# Fitting a helical minibinder to a 2OG-Fe(II) oxygenase

The starting design is a 63-residue minibinder whose three helices lie against a largely hydrophobic set of strands on its target, a 2OG-Fe(II) oxygenase. Nothing here is measured: every structure and outcome is a computed prediction.

Target sequence: MFNWEPGRQGTGYEKLKIWNRWRYFSQFKWDIYLLRYPTGSGIPKHRDPVPKHRHYRLNIYLRNAKAGGVPEHDGAIISNRFFTLFRPDIHEHSVSTVTVGTRYVLSIGLSKLVVE

Starting binder: HIFDLLMNGGVKGVREAVQMIIDAVRSEVKRLGVSPEEAEKTEAALRYLEEILEEMEAEAAAQ

Co-folded model of the target and the binder:
């Protein structure tokens, strides 16, 4: 029924595509995924560079794990207990292993083409 | 407005912000005239997201 996909890092977290379209003005691509982190999953420290694009991500925390699953960001534009807005293309970020429960995040990405 | 809800509204603000995103996606599905298959998959994902929101609010009320 739902088309859950493994996360790019292959670490057990999963994503459900809600939306993935270029905007009509051609300079922007936006995506919306629901992320699911079952017990045992996480993401090691990494960056997500996108060639010729500036990448912004808004993560809205819908449900925290009971233990583990703690997000970390080397930098953020805005961050609090409900959401983080950051640049995953330039700042390293991670999610520690979920040890109890399941974490859900609504993740909205915006990639802007940068002409050099 | 979405950032104001997220910054200042707590769990209720998160729900409202996410509902605005859901509504925007439903509007884009209609505007772009995506295939019936894509529209069906998108709507199913949005309904699942609505269930997660209900669970979030229920958990907050049970604290």
């Amino acid at each position: 029924m739902f088309n859950w996909e493994p996360g790019r890092q292959g670490t057990g977290y999963e994503k459900l595509k809600i939306w993935n379209r270029w905007r009509y003005f051609s300079q922007f691509k936006w995506d919306i995924y629901l992320l699911r982190y079952p017990t045992g999953s996480g993401i090691p420290k990494h960056r997500d560079p996108v060639p010729k694009h500036r990448h912004y991500r808004l993560n809205i925390y819908l449900r925290n794990a009971k233990a583990g699953g703690v997000p970390e960001h080397d930098g953020a534009i805005i961050s609090n207990r409900f959401f983080t807005l950051f640049r995953p293309d330039i700042h390293e970020h991670s999610v520690s292993t979920v040890t109890v429960g399941t974490r859900y995040v609504l993740s909205i990405g915006l990639s802007k083409l940068v002409v050099e | 407005h979405i950032f104001d809800l997220l910054m200042n509204g707590g769990v209720k603000g998160v729900r409202e912000a996410v509902q605005m995103i859901i509504d925007a996606v439903r509007s884009e599905v209609k505007r772009l005239g995506v295939s019936p298959e894509e529209a069906e998959k998108t709507e199913a994902a949005l309904r699942y997201l609505e269930e997660i929101l209900e669970e979030m609010e229920a958990e907050a009320a049970a604290q």

On helix 1, the binder's F3, L6 and M7 gather around target F83. Helix 2 runs from target F82, past I60, L106 and I108, to W19. Helix 3 covers target L16, I18, L34 and L62, with the binder's Y48 hydrogen bonding to target Y104. Salt bridges link binder E38 to target R21, and binder E55 and E59 to target R63.

Each mutant carries several replacements in the binder and is compared with the current lead, the best design up to that point.

## 1. Is the D4->E, T42->I mutant predicted to bind more strongly than the starting design?

Result: No, far more weakly, and it has no reliable pose.

In the starting design, binder D4 makes no lasting contact and T42 rests on target W19. Isoleucine would seem a reasonable neighbour for tryptophan, but without a dependable structure the loss goes unexplained. The starting design remains the current lead.

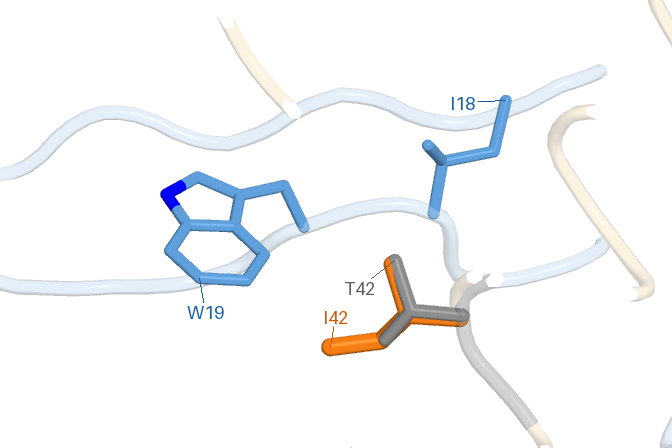
T42->I near target I18 and W19, with the mutant laid onto the earlier pose (old side chain gray, new one orange, target residues blue). Dashes in these pictures mark polar contacts in a single prediction; some don't hold up in repeat predictions, and the text doesn't count them.

## 2. What's the verdict on V18->I and L53->K?

Result: Unfavourable, with weaker predicted binding.

The binder's new I18 keeps target I60 and L106 and adds L62, while K53 gives up leucine's faint touch on L62. Elsewhere, binder V11 gains target F82, but L6, M7 and A45 lose packing. Extra bulk at position 18 may nudge the helices out of place. Neither replacement is kept.

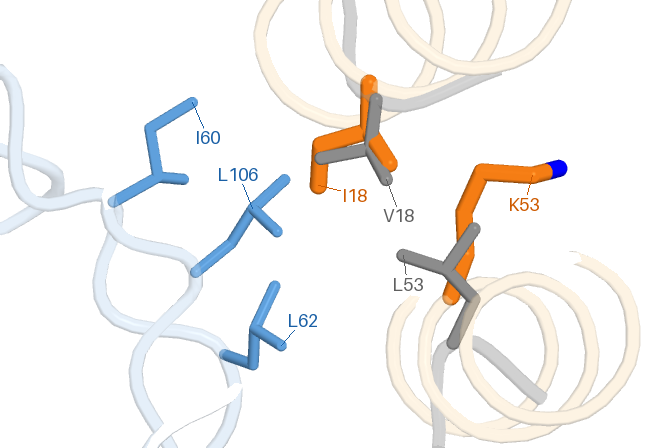
V18->I and L53->K beside target I60, L62 and L106.

## 3. Would M7->N with A45->I be a step backward?

Result: No, a step forward in predicted binding.

Binder A45 reaches only target L16, whereas I45 also meets F2 and I18, plausibly filling a hydrophobic space that alanine leaves open. Binder N7 stays against target F83 and adds a hydrogen bond to N80. Either could drive the gain, which comes despite looser packing by binder T42 and L46. This mutant becomes the current lead.

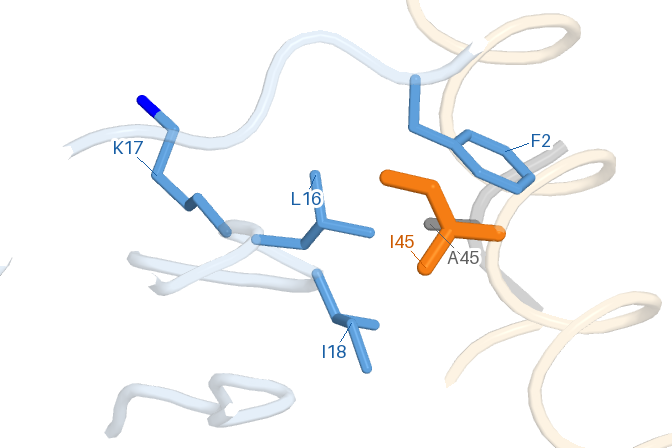
A45->I among target F2, L16, K17 and I18.

## 4. Is the V11->I, V29->A, M56->Q mutant a stronger binder than the current lead?

Result: No, it is predicted to be much weaker.

Binder position 11 still only grazes target F82, and A29 still meets target W19. Q56 trades methionine's packing on target L62 for a hydrogen bond to that residue's backbone, and binder V25 loses target I18. These modest changes do not readily explain so large a drop. The mutant is set aside.

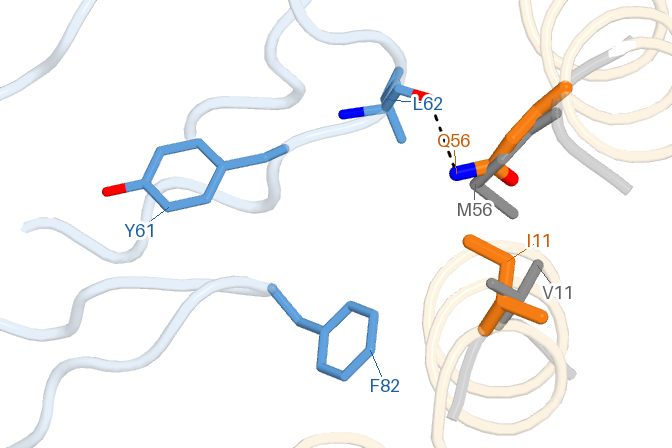
M56->Q and V11->I with target Y61, L62 and F82.

## 5. What's the verdict on L32->Q, I45->L and I52->L?

Result: Very unfavourable, with far weaker modelled binding.

Binder L45 keeps isoleucine's partners, but Q32 loses target R21, and L52 loses target L62 and Y104, holding only L34. The hydrogen bond from binder N7 also disappears. Leucine and isoleucine branch at different carbons, so shape may matter at position 52, though the polar Q32 is a suspect too. The current lead stands.

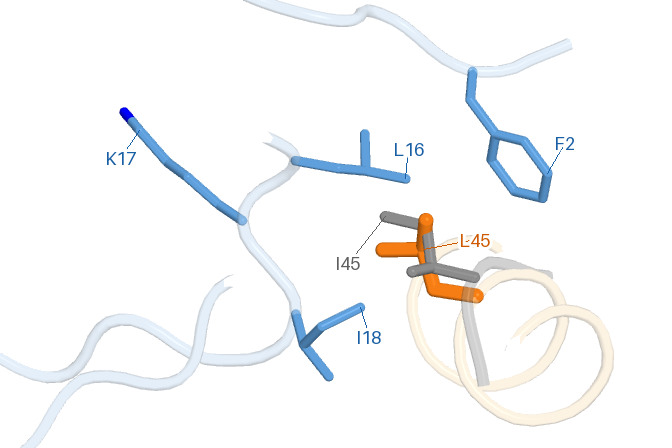
I45->L among target F2, L16, K17 and I18.

## 6. Would V14->L, L32->M and L46->F set the binder back?

Result: Yes, predicted binding worsens sharply.

Binder L14 adds target I60 to F82, M32 keeps target W19 and R21, and F46 settles on target I18, which leucine only brushes. The contacts look richer and so do not account for the result. Touching more of the target is no guarantee of a better fit, and nothing carries forward.

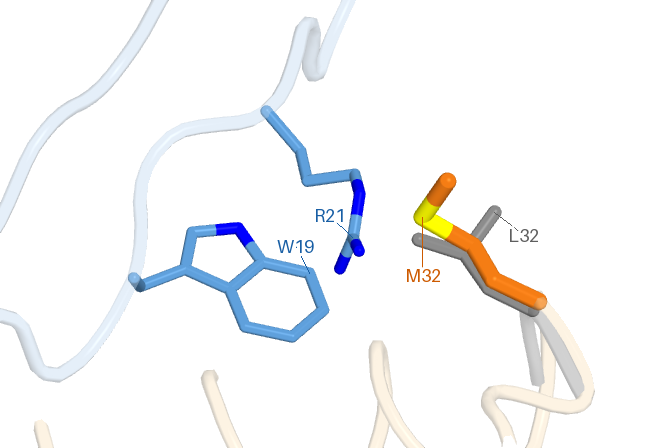
L32->M beside target W19 and R21.

## 7. Does the V14->E, A44->Y mutant bind more strongly than the current lead?

Result: No, it is predicted to be far weaker, with no trustworthy placement on the target.

Binder V14 sits against target F82, so glutamate would bring a charge to an oily surface where shedding water is costly. A44 just skims target F2, and tyrosine needs much more room. Either could be responsible, and both are dropped.

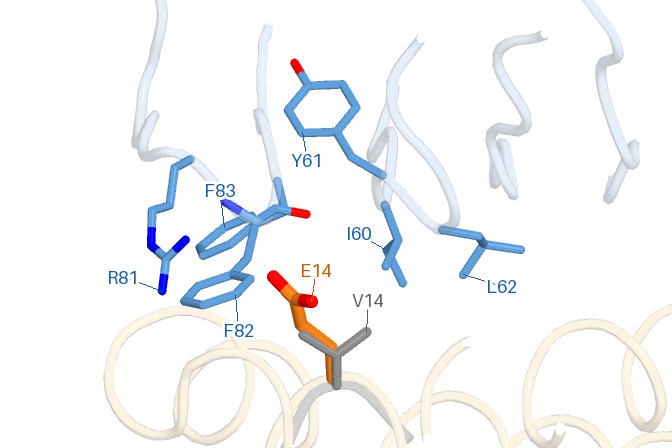
V14->E near target I60, Y61, L62, R81, F82 and F83, with the mutant laid onto the earlier pose.

## 8. What's the verdict on D4->E, V29->A and I45->A?

Result: Unfavourable, with a large fall in predicted binding.

Binder position 4 stays clear of the target, and A29 keeps target W19. A45 retreats to target L16 alone, giving up F2 and I18, while binder I21 and V25 also lose packing. This fits the idea that isoleucine fills a useful space at 45, without isolating it. The current lead is unchanged.

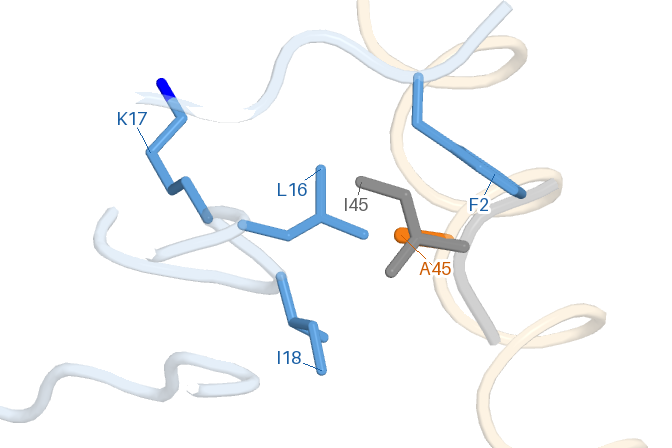
I45->A among target F2, L16, K17 and I18.

## 9. Would M56->Q with A60->E be a step backward?

Result: Yes, a long one for predicted binding.

Binder position 56 leaves target L62 and turns up against F82 and F83, which suggests that the whole binder has shifted. E60 finds no steady partner, and the salt bridge from binder E38 to target R21 is lost, along with some helix 2 packing. The pair is not kept.

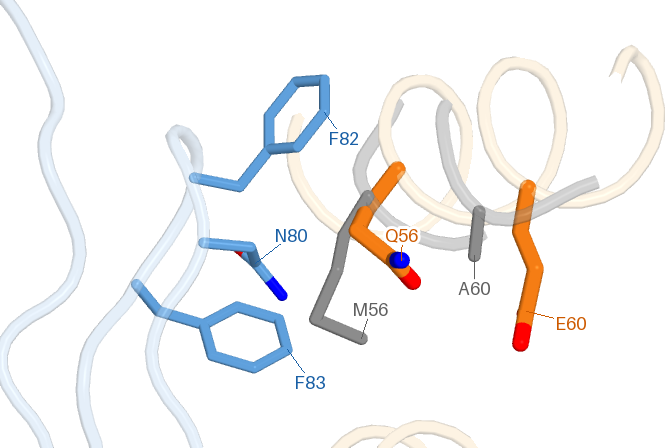
M56->Q and A60->E with target N80, F82 and F83, the old binder laid onto the new pose.

## 10. Is the G10->L, L53->F mutant a stronger binder than the current lead?

Result: No, modelled binding is far weaker.

In the binder's first loop, L10 presses on target N80 and F82, where glycine makes only a glancing contact. F53 does no more than leucine at target L62. Meanwhile, binder F3 loses target L58 and L85, and binder L6 loses target I60. A bulky loop residue may be levering helix 1 away. The current lead stays.

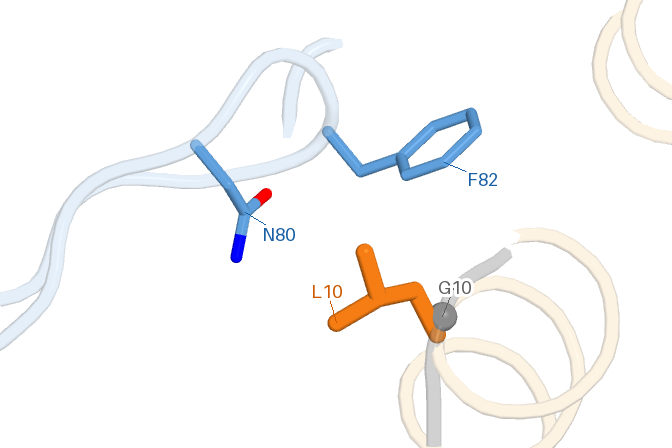
G10->L beside target N80 and F82, the old binder laid onto the new pose.

## 11. What's the verdict on E16->R, L32->K and Y48->E?

Result: Strongly unfavourable for predicted binding, and no dependable pose emerges.

Binder E16 has no regular partner, but the other positions do. Y48->E removes a ring that lies against target F2, W4 and L34 and hydrogen bonds to Y104. L32->K puts a positive charge beside target R21. Both are plausible causes, and the mutant is discarded.

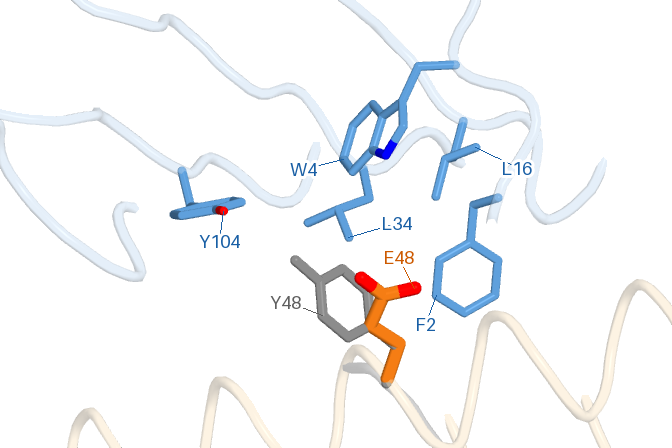
Y48->E near target F2, W4, L16, L34 and Y104, with the mutant laid onto the earlier pose.

## 12. Would F3->W and V29->Y cost the binder ground?

Result: Yes, binding is predicted to worsen.

Binder W3 keeps target F83 and L85 but loses L58, so the larger ring may sit less snugly than phenylalanine. Y29 meets target W19 just as valine does, and binder I21 slips off target L106. Neither replacement is retained.

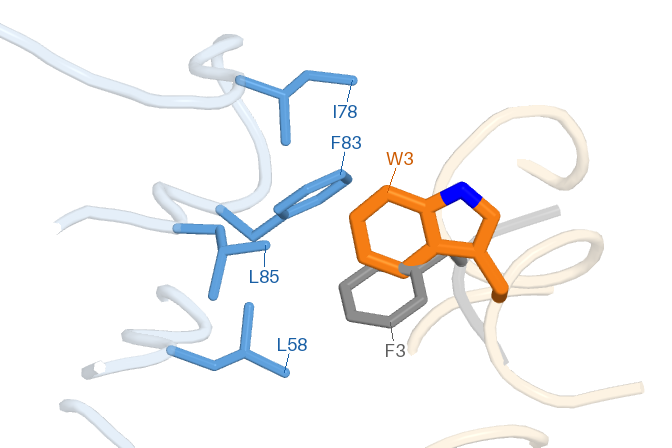
F3->W among target L58, I78, F83 and L85.

## 13. Does the V29->A, L46->F, L49->I mutant bind more strongly than the current lead?

Result: Yes, it is predicted to be stronger.

Binder A29 keeps target W19, F46 firms up the contact with target I18, and position 49 moves from target L106 to L34. Elsewhere, binder L6 gains a backbone hydrogen bond to target N80, V11 meets target F82 and E28 meets target W30, although I52 and M56 lose some packing.

V29->A and L46->F each appear in earlier losing mutants, so the gain may come from I49 or from the combination. All three enter the current lead.

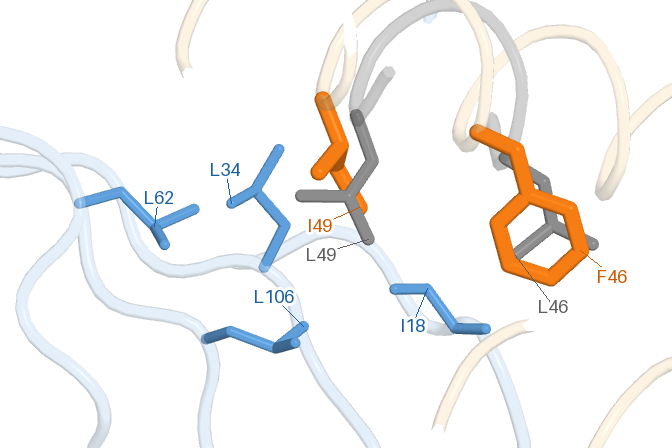
L49->I and L46->F with target I18, L34, L62 and L106.

## 14. What's the verdict on I21->Y and E55->Y?

Result: Unfavourable, with much weaker predicted binding and an uncertain pose.

Binder I21 nestles against target L106 and I108, where tyrosine may be too large. Replacing binder E55 removes the charge needed for its salt bridge to target R63. The two effects cannot be separated, and the current lead holds.

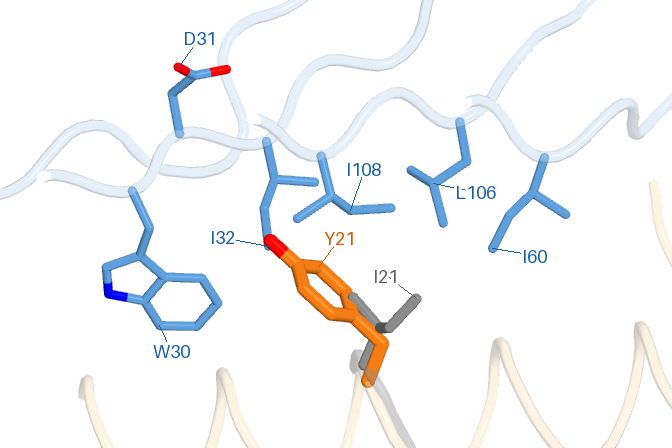
I21->Y near target W30, D31, I32, I60, L106 and I108, with the mutant laid onto the earlier pose.

## 15. Would G10->V, E38->D and I45->W be a step backward?

Result: Yes, predicted binding worsens greatly, and the mutant cannot be placed with confidence.

Tryptophan at binder position 45 may overfill the space by target F2, L16 and I18. The shorter D38 may struggle to reach target R21, and V10 restricts a loop near target F82 that glycine leaves flexible. All of this is inference, and none of the replacements is kept.

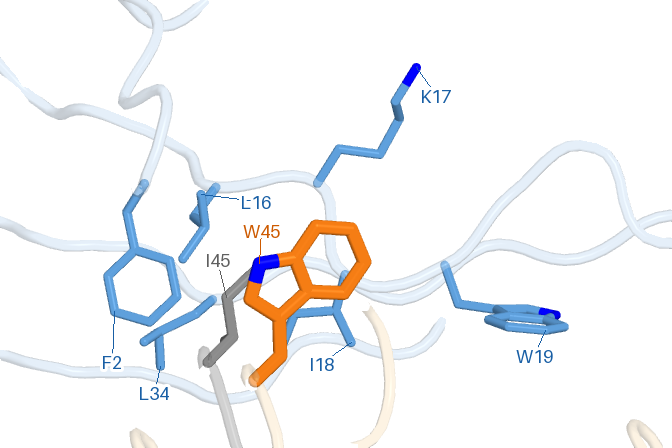
I45->W near target F2, L16, K17, I18, W19 and L34.

## 16. Is the N7->I, T42->I mutant a stronger binder than the current lead?

Result: Yes, stronger in the prediction.

Binder N7, which by now only rests on target F83, gives way to an isoleucine that also reaches target I78. Binder T42 merely grazes target I18, while I42 lies against W19. Both put hydrocarbon on hydrophobic surface, a likely source of the gain. T42->I is also in the first mutant, so its value may depend on the accompanying changes. This becomes the current lead.

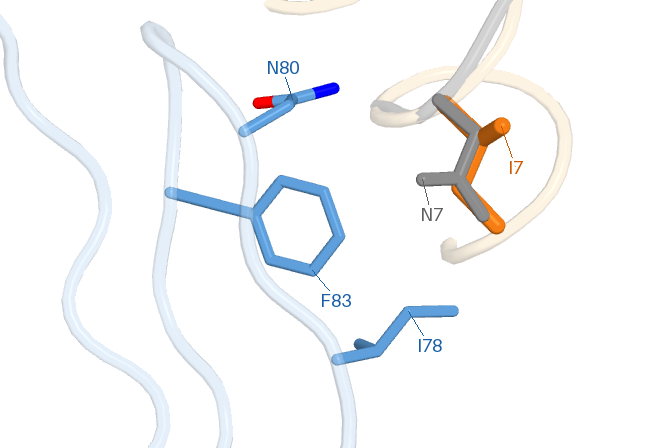
N7->I beside target I78, N80 and F83.

## 17. What's the verdict on E16->R, M56->Q and A60->E?

Result: Neutral. Predicted binding is about the same.

Binder R16 stays off the target. Q56 improves on methionine's light touch, meeting target L62 and R63 and hydrogen bonding to the backbone of N64, while binder E60 forms a salt bridge with target R81. The cost of stripping water from these polar groups may offset the gains. M56->Q and A60->E fare far worse in mutant 9, so context appears to matter. The current lead is retained.

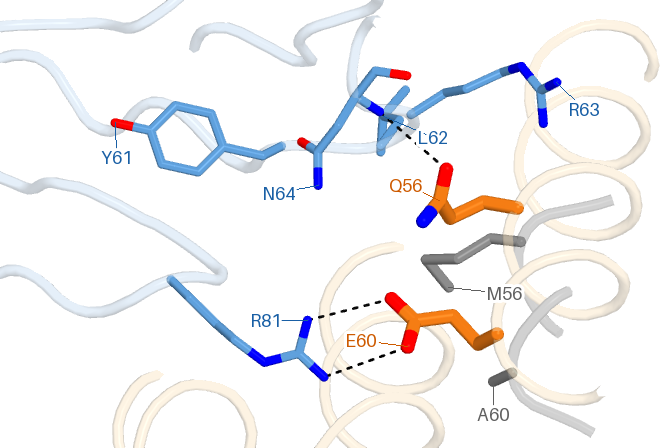
M56->Q and A60->E with target Y61, L62, R63, N64 and R81.

## What this target wants from a binder

The best design is mutant 16, which carries M7->I, V29->A, T42->I, A45->I, L46->F and L49->I relative to the start. It has a confidently modelled interface and is predicted to bind far better than the starting design.

Final binder: HIFDLLINGGVKGVREAVQMIIDAVRSEAKRLGVSPEEAEKIEAIFRYIEEILEEMEAEAAAQ

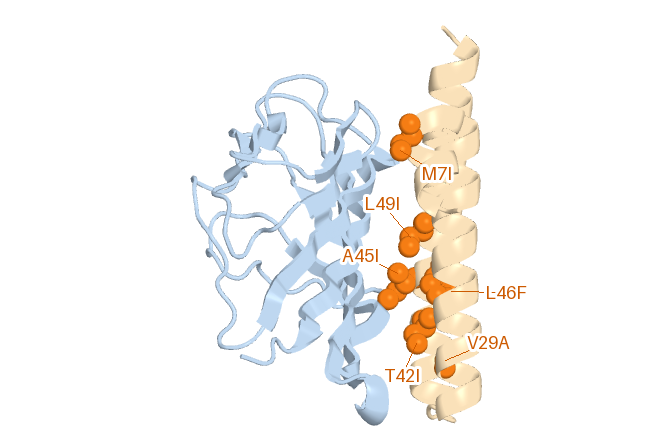
The final complex, with the target pale blue, the binder pale orange and side chains that differ from the start shown as orange spheres.

The predictions favor well-fitted hydrophobic side chains on all three helices. On helix 1, binder F3, L6 and I7 surround target F83. On helix 2, compact V11 and V14 meet target F82, V18 and I21 meet target L106, and V25, A29 and L32 line target W19.

On helix 3, they favor isoleucine at 42 against target W19, at 45 against target F2, L16 and I18, at 49 against target L34, and at 52 against target L62 and Y104. Binder F46 covers target I18, and Y48 supplies both aromatic packing and a hydrogen bond to target Y104. At the rim, binder glutamates 28, 38 and 55 pair with target R23, R21 and R63.

The predictions disfavor mutants that put charges at binder positions 14, 32 or 48, large rings at 21 or 45, tryptophan at 3, or bulk in place of G10, while extra polar contacts at 56 and 60 bring no net benefit. Because the replacements come in groups, these preferences are clues rather than proof about any single position.